Interviewer: The target is a TonB family protein from Paludibacterium: MDDWVNKMERIGALNYPQEVRSQGLSGGPTLSVVINADGSLAALRVTISSHNATLDAAAEKIVRAAAPFAPFPPALAAQAQSLEIRRKWHFTTGNDLSVQ

The starting minibinder is: SEKVRVFPLDVRLRLNDGSLIDAKVAIFLYESGRIEIESTDNKSFAEFIKNNVEDAISMESYEIVDEEKAEKIKSEFRQ

Backbone model:
């Protein structure tokens, strides 16, 4: 059960850029992530910039590191070729990928 | 009561005919590690999110609520 918390801390540590952490930056962009039915990353775009290139790049790096995603389950694949997830990312000065 | 992290997502599906469907999804992560997912328009999409939950909640875009409020939020999806 606590495995997901430990995974988040490890993924965050691997993908959370030192520049974001060391500069005490907070906030983040809104990203559009388009995923194909086979789980491949079809597109990644910053739709609303955080107005900080370091934060925008950090969010993009995390998404690319997570690819490829799980394929669509059969019921979804039967009706859809791709999906777009729009999501605002938020980095905080307290290293929010830690559960402490 | 147990704290629950609620992760809202806005999702757009491109169907095989090229048309688009918008859906709202929420992931409920309990302190125990239990995960529940609600979506407005496509239950098969909830299964996809469950299979990708680690990637879907990798950033701190969530609200912390108690169990009572979490159940109220879930009920809004089930209407």

Designer: Every structure and binding outcome here is predicted, not measured.

Interviewer: The first candidate is R14K, in the binder's first strand. R14 forms backbone hydrogen bonds with target Q81 and S82 and rests against Q81. For predicted binding, is this an upgrade or a downgrade?

Designer: Neither; a sideways move. Lysine keeps those contacts, and binder P8 adds a backbone hydrogen bond to target R87. The pairing at position 14 runs through the backbone, so it probably doesn't need arginine. The parent, meaning the best design so far, stays as it is.

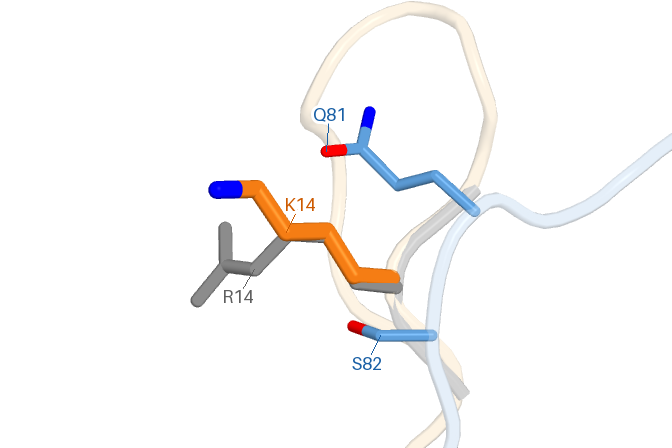
Binder mutation R14K, with the old side chain gray, the new one orange, and target Q81 and S82 blue. Throughout, dashed lines are the polar contacts of just the one model drawn; the description keeps to bonds found in a majority of the models.

Interviewer: In the binder's first helix, E54 lies against target K7. Is E54R expected to keep, gain or lose binding?

Designer: Likely to keep it, so the parent stands. Arginine leans on target W4 instead. Reversing the charge next to a lysine has no evident cost, which suggests that the attraction to K7 contributes little.

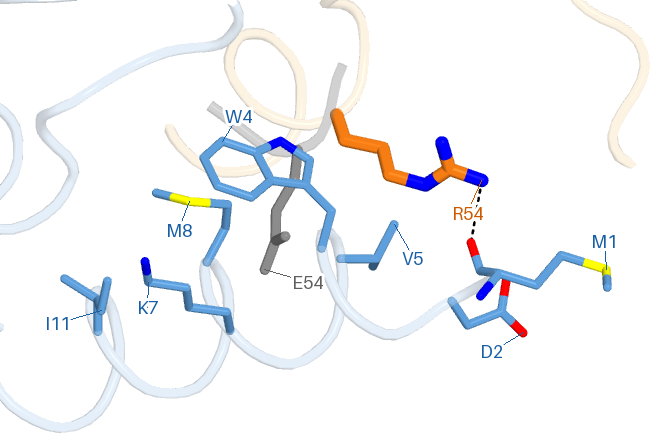
E54R, with target residues including W4, K7 and M8.

Interviewer: Next along that helix, binder D55 sits against target A66 and F69. Is D55F predicted to be a gain-of-affinity mutation?

Designer: Yes, predicted affinity improves, and this candidate becomes the parent. Phenylalanine keeps those neighbours and also reaches target V63, while binder M59 picks up target N15. The patch around position 55 is nonpolar. Burying a carboxylate there means stripping away its water, so an aromatic ring is probably a much more natural occupant.

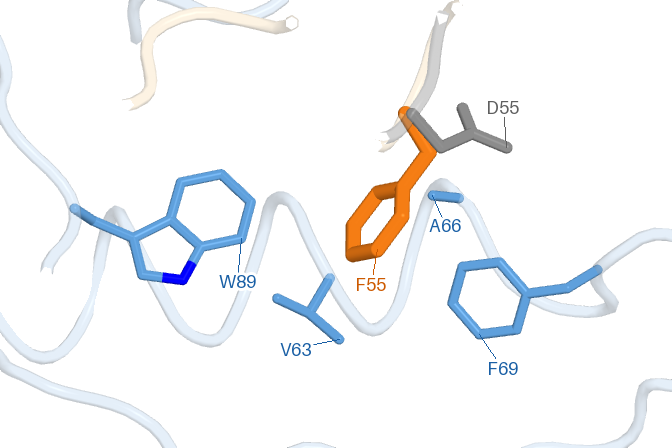
D55F, with target V63, A66, F69 and W89.

Interviewer: Binder S61, in a loop, only grazes target K88 and H90. Does S61Y bring stronger predicted binding than the parent's?

Designer: No; predicted binding matches the parent, which we keep. Tyrosine brushes the same residues and target R87. The larger side chain apparently finds no snug place to settle.

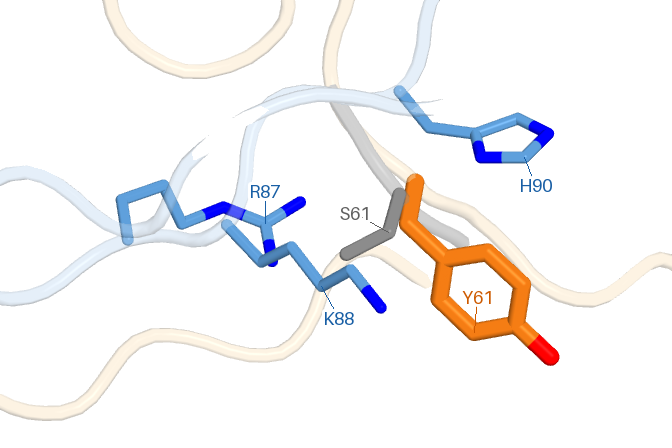
S61Y, with target R87, K88 and H90.

Interviewer: In the first strand, the backbone of binder L15 hydrogen-bonds to target Q81. Is L15E a predicted upgrade or downgrade?

Designer: Neither, and it isn't carried forward. Glutamate loses that bond and only skims target Q79 and A80. Binder L13 gains contact with both while leaving target L83, a rearrangement that may offset the loss.

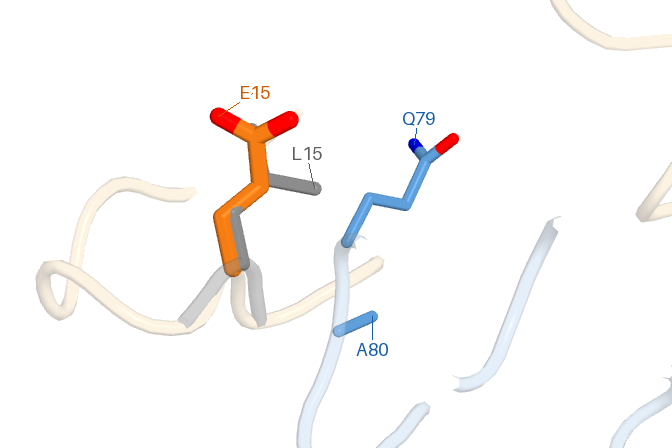
L15E, with target Q79 and A80.

Interviewer: Binder loop residue Y62 makes faint contact with target D96. Should we expect Y62F to keep, gain or lose binding?

Designer: Likely to keep it, leaving the parent in place. Without its hydroxyl, the ring settles against target L97. Binder M59 meanwhile trades target N15 and F91 for R87, so this looks like an exchange of contacts with no net benefit.

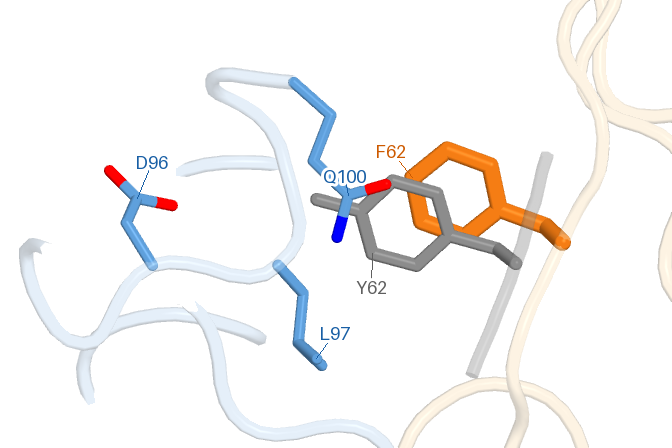
Y62F, with target D96, L97 and Q100.

Interviewer: Binder D10, in the first strand, pairs its backbone with that of target R86. Does D10E count as a gain in computed affinity?

Designer: No, computed affinity is unchanged, and so is the parent. Glutamate keeps the backbone bond, and binder M59 again swaps target N15 and F91 for R87. A longer side chain of the same charge presumably adds little to a backbone interaction.

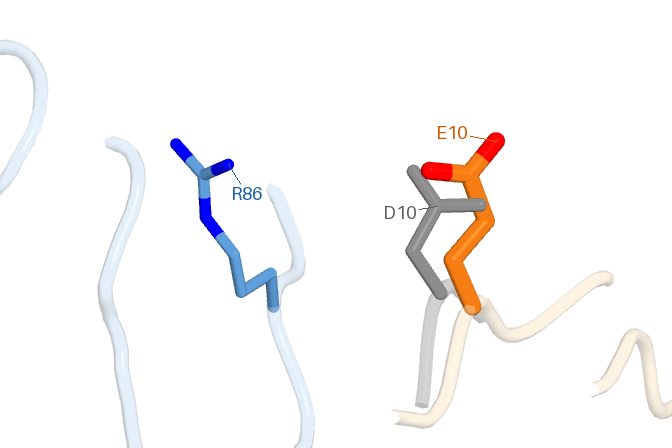
D10E, with target R86.

Interviewer: Binder S32, in a loop, just brushes target M1. Does S32D strengthen modelled binding?

Designer: No; it is modelled as level with the parent, so serine stays. Aspartate makes only a glancing contact with target W4. This position seems too peripheral for the added charge to matter.

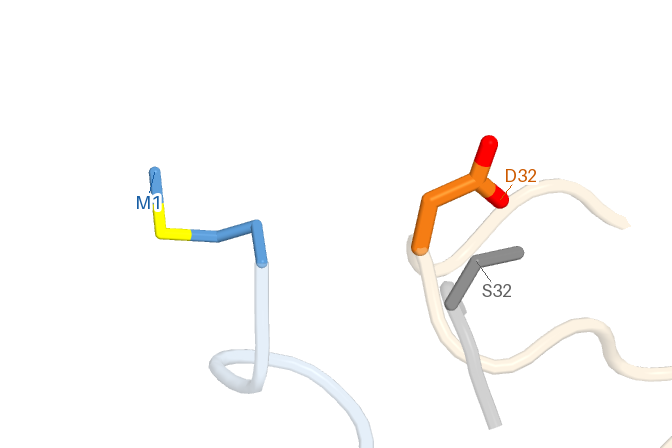
S32D, with target M1.

Interviewer: Binder loop residue N16 hydrogen-bonds to the backbones of target A78 and Q81, pairs its own backbone with Q79, and nestles against Q79 and A80. For predicted binding, is N16I an upgrade or a downgrade?

Designer: A sideways move, and asparagine stays. Isoleucine cannot make the side-chain hydrogen bonds, but it keeps the backbone pairing and lies against target Q79, A80 and Q81. That packing may compensate, or the lost bonds may be worth little where water competes for them.

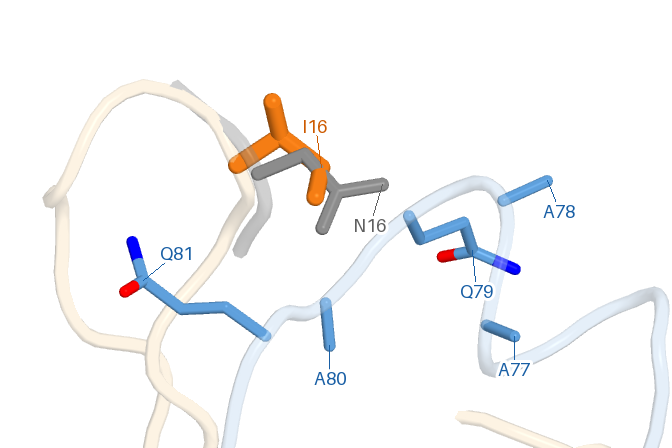
N16I, with target A77 through Q81.

Interviewer: Binder E31, also in a loop, scarcely reaches target V5. Is E31L expected to keep, gain or lose binding?

Designer: Likely to keep it, with no change of parent. Leucine's contact with V5 is just as faint. A hydrophobic side chain generally helps when it becomes buried, and this one probably doesn't.

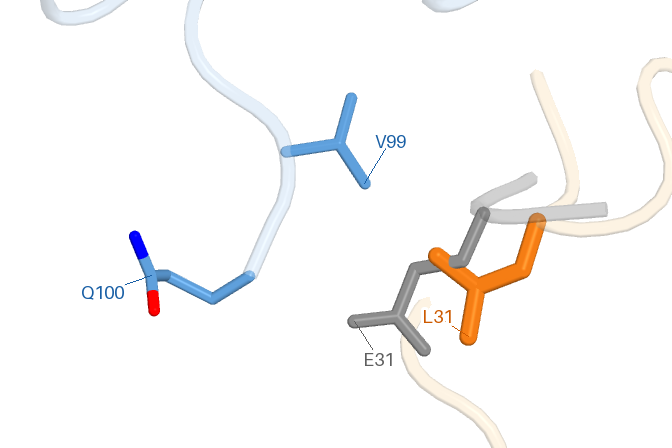
E31L, with target V99 and Q100.

Interviewer: The next candidate combines L15Y, F55Y and M59V. Binder L15 has its backbone bond to target Q81, binder F55 contacts target V63, A66 and F69, and binder M59, in a loop, meets target G12, N15, Y16 and F91. Is the combination a predicted gain in affinity?

Designer: No, it reduces predicted affinity and is dropped. Binder Y15 rests on target Q79 without the backbone bond. Binder Y55 keeps target A66 and F69 but exchanges V63 for W89, and binder V59 has no lasting contact. A hydroxyl in a nonpolar patch could be costly, as could the shorter reach of valine, but the effects can't be separated.

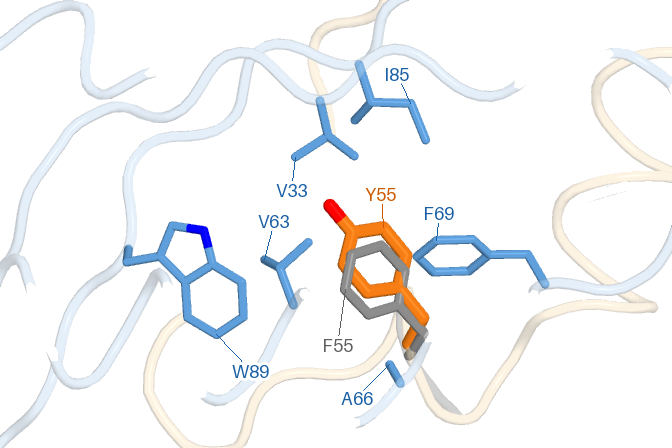
F55Y, with target V33, V63, A66, F69, I85 and W89.

Interviewer: Binder D41 sits in a loop and has no consistent contact with the target. Does D41Y bring stronger predicted binding than the parent's?

Designer: Yes, stronger binding is predicted, and D41Y joins D55F in the parent. Tyrosine hydrogen-bonds to target Q79, and binder N16 adds a bond to the backbone of target A77. Binder L13 loses target L76 and binder M59 loses target N15. The likely advantage is reach: tyrosine can span a gap that the short aspartate doesn't.

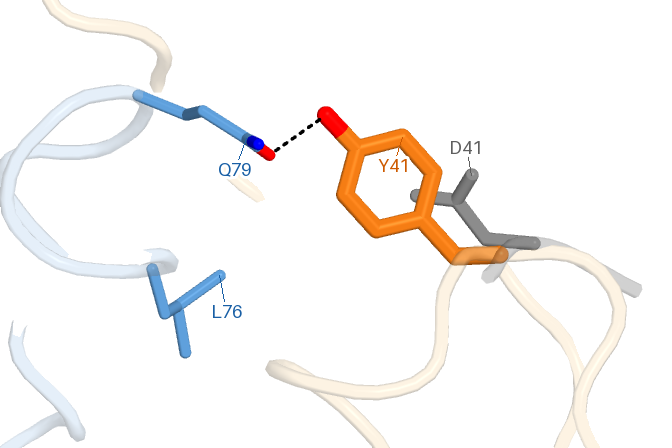
D41Y, with target L76 and Q79.

Interviewer: In the first helix, binder F48 sits among target I35, F72, P73, L76 and L83. Is F48M an upgrade or a downgrade in the predictions?

Designer: A predicted downgrade, so phenylalanine stays. Methionine keeps most of those neighbours but no longer reaches target I35. Elsewhere, binder F55 loses target A66 and binder S58 gains target W89. A flexible chain probably fills this hydrophobic pocket less completely than a broad, rigid ring.

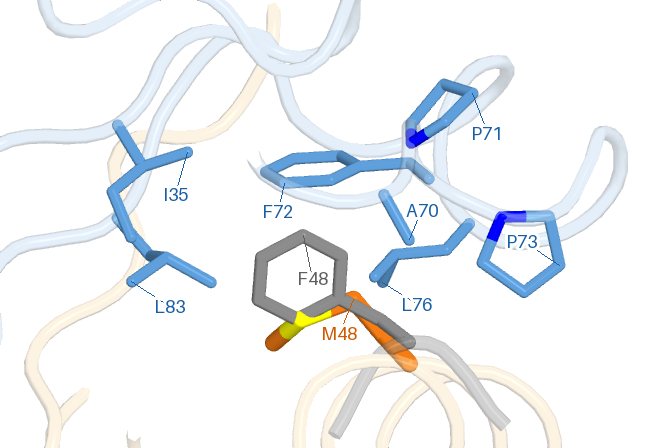
F48M, with target residues including I35, F72, P73, L76 and L83.

Interviewer: Now take R14K, E54P and M59P together. In this parent, binder R14 pairs with target Q81 and S82, binder E54 meets target K7, and binder M59 lies against target R87 and W89. Would you expect this candidate to keep, gain or lose binding?

Designer: Likely to keep it, and the parent remains. Lysine preserves the pairing, binder P54 has no stable contact, and binder P59 only grazes target H90. Binder L9 and V11 both gain contact with target I85, which may make up for the losses. Proline often disturbs a helix, yet no net penalty shows in this combination.

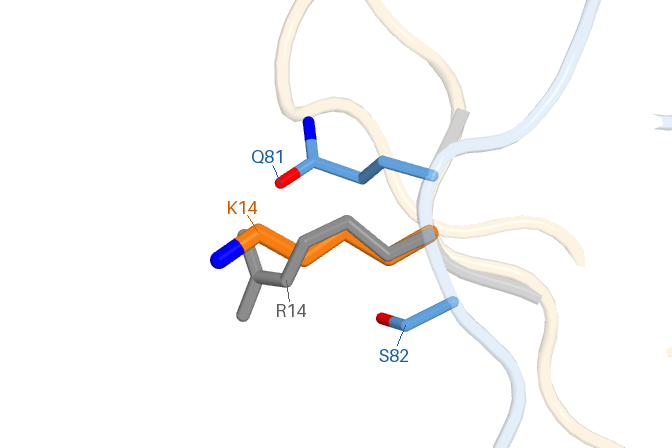
R14K, with target Q81 and S82.

Interviewer: Another candidate carries R5V, F7L and N52V. Binder R5 and F7, in the first strand, have no regular partner on the target. Binder N52, in the first helix, touches target A70 and hydrogen-bonds to its backbone. Is this set a gain in computed affinity?

Designer: No, computed affinity falls sharply, and the set is discarded. None of the new residues holds a target contact. Binder E47 loses target P73 and binder E54 loses target K7, though binder F48 gains target P71. Valine cannot replace asparagine's side-chain hydrogen bond, which may help seat the helix. The strand mutations could also unsettle the binder's own fold, so N52V is only a suspect.

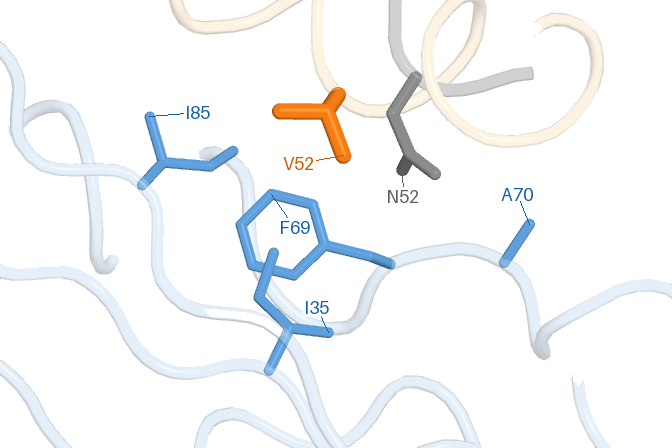
N52V, with target I35, F69, A70 and I85.

Interviewer: Consider D10Q, E54Y and S61D. Here binder D10 lightly touches target E84, I85 and R86, binder E54 rests on target K7, and binder S61 skims target K88. Do they bring stronger modelled binding?

Designer: No; modelled binding matches the parent, and none is kept. Binder Q10 stays marginal, binder Y54 spreads over target W4, K7 and M8, and binder D61 meets target H90. Packing is gained elsewhere too, but binder F55 loses target A66 and binder A56 loses its backbone bond to target R87. The gains and losses may cancel.

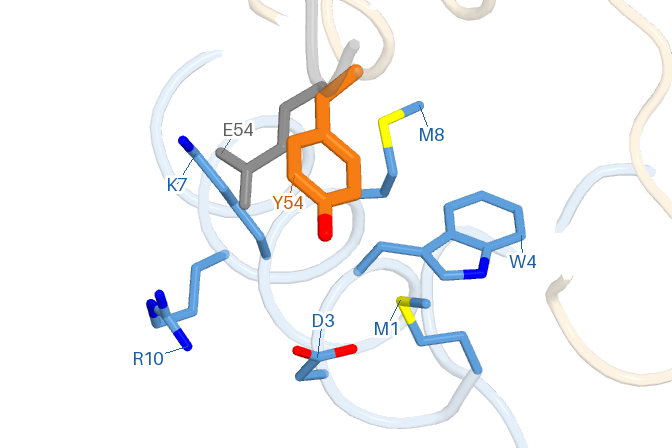
E54Y, with target residues including W4, K7 and M8.

Interviewer: Back at binder R14, with its backbone bonds to target Q81 and S82 and its packing against Q81, is R14W a predicted upgrade or downgrade?

Designer: Neither, so arginine stays. Tryptophan keeps the bonds and shifts its packing to target S82 and L83, while binder L13 loses target L83 and binder L15 loses its bond to target Q81. Arginine, lysine and tryptophan fare alike, which suggests this position works mainly through its backbone.

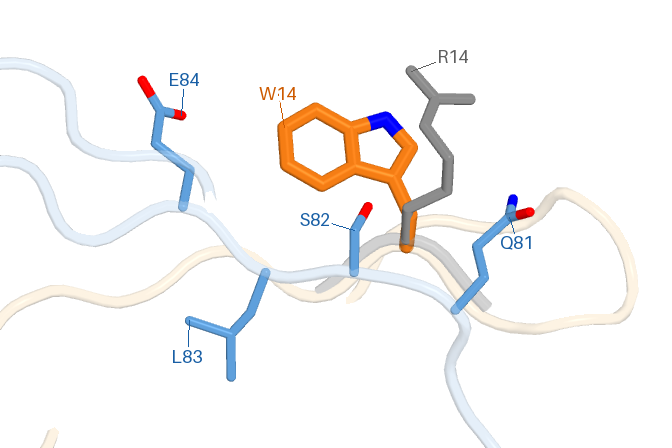
R14W, with target Q81, S82, L83 and E84.

Interviewer: What about E54G, S58Q and E60M? Binder E54 contacts target K7. In the loop after the helix, binder S58 brushes target I11 and W89, and binder E60 hydrogen-bonds to the backbone of target T92. Is this candidate expected to keep, gain or lose binding?

Designer: Likely to gain binding, and it becomes the parent. Binder G54 only grazes target M8. Binder Q58 lies against target W89 and bonds through its backbone to target R87, and binder M60 gives up the T92 bond to rest against that same arginine. Binder L29 also gains target V5, while binder L13 loses target L83. A closer fit of the loop is a plausible reason, since arginine's long stem offers surface for methionine, but no single mutation can take the credit.

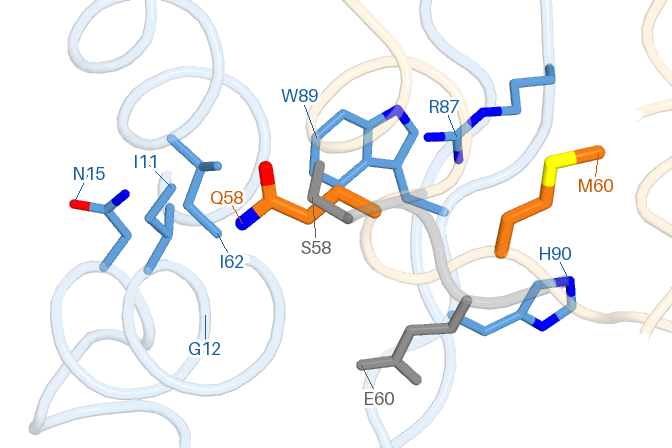
S58Q and E60M, with target residues including I11, R87, W89 and H90.

Interviewer: Which design is best overall?

Designer: That last candidate, which carries D41Y, E54G, D55F, S58Q and E60M. It is predicted to bind far better than the start, and its interface is modelled with confidence. Its sequence is: SEKVRVFPLDVRLRLNDGSLIDAKVAIFLYESGRIEIESTYNKSFAEFIKNNVGFAIQMMSYEIVDEEKAEKIKSEFRQ

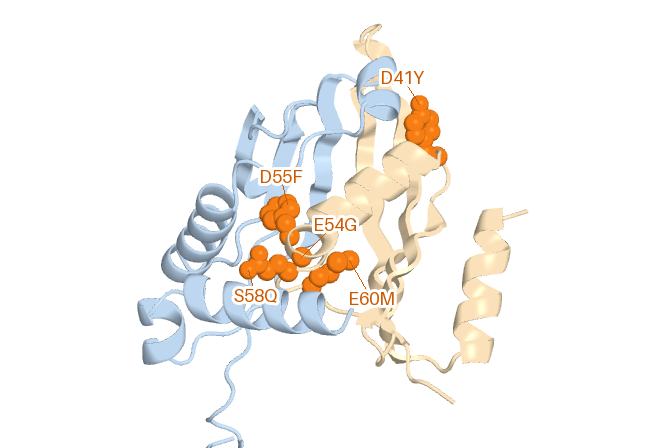
The final complex, with the target pale blue, the binder pale orange, and side chains that differ from the start as orange spheres.

Interviewer: What does this target want from a binder?

Designer: The predictions favor a paired strand beside a helix with hydrophobic anchors. Binder R12, R14 and N16 bond backbone to backbone with the target stretch from Q79 to E84, and the side chains tried at positions 14 and 16 make little difference. Binder L9 and V11 cover target I85, while binder L29, I35, V53 and I57 gather around target W4, though none of those is varied here.

On the helix, phenylalanine is favored at binder position 48, among target I35, F72, L76 and L83, and at position 55, against target V63 and F69. In the loops, the predictions favor tyrosine at binder position 41, reaching target Q79. They also favor binder Q58 and M60 near target W89 and R87, supported only as a set with binder G54.

They argue against aspartate at binder position 55 and methionine at 48. More tentatively, keep binder N52 for its bond to target A70, and avoid combining L15Y, F55Y and M59V. Expect little from the single swaps tried at binder positions 31, 32, 61 and 62, on the fringe of the interface.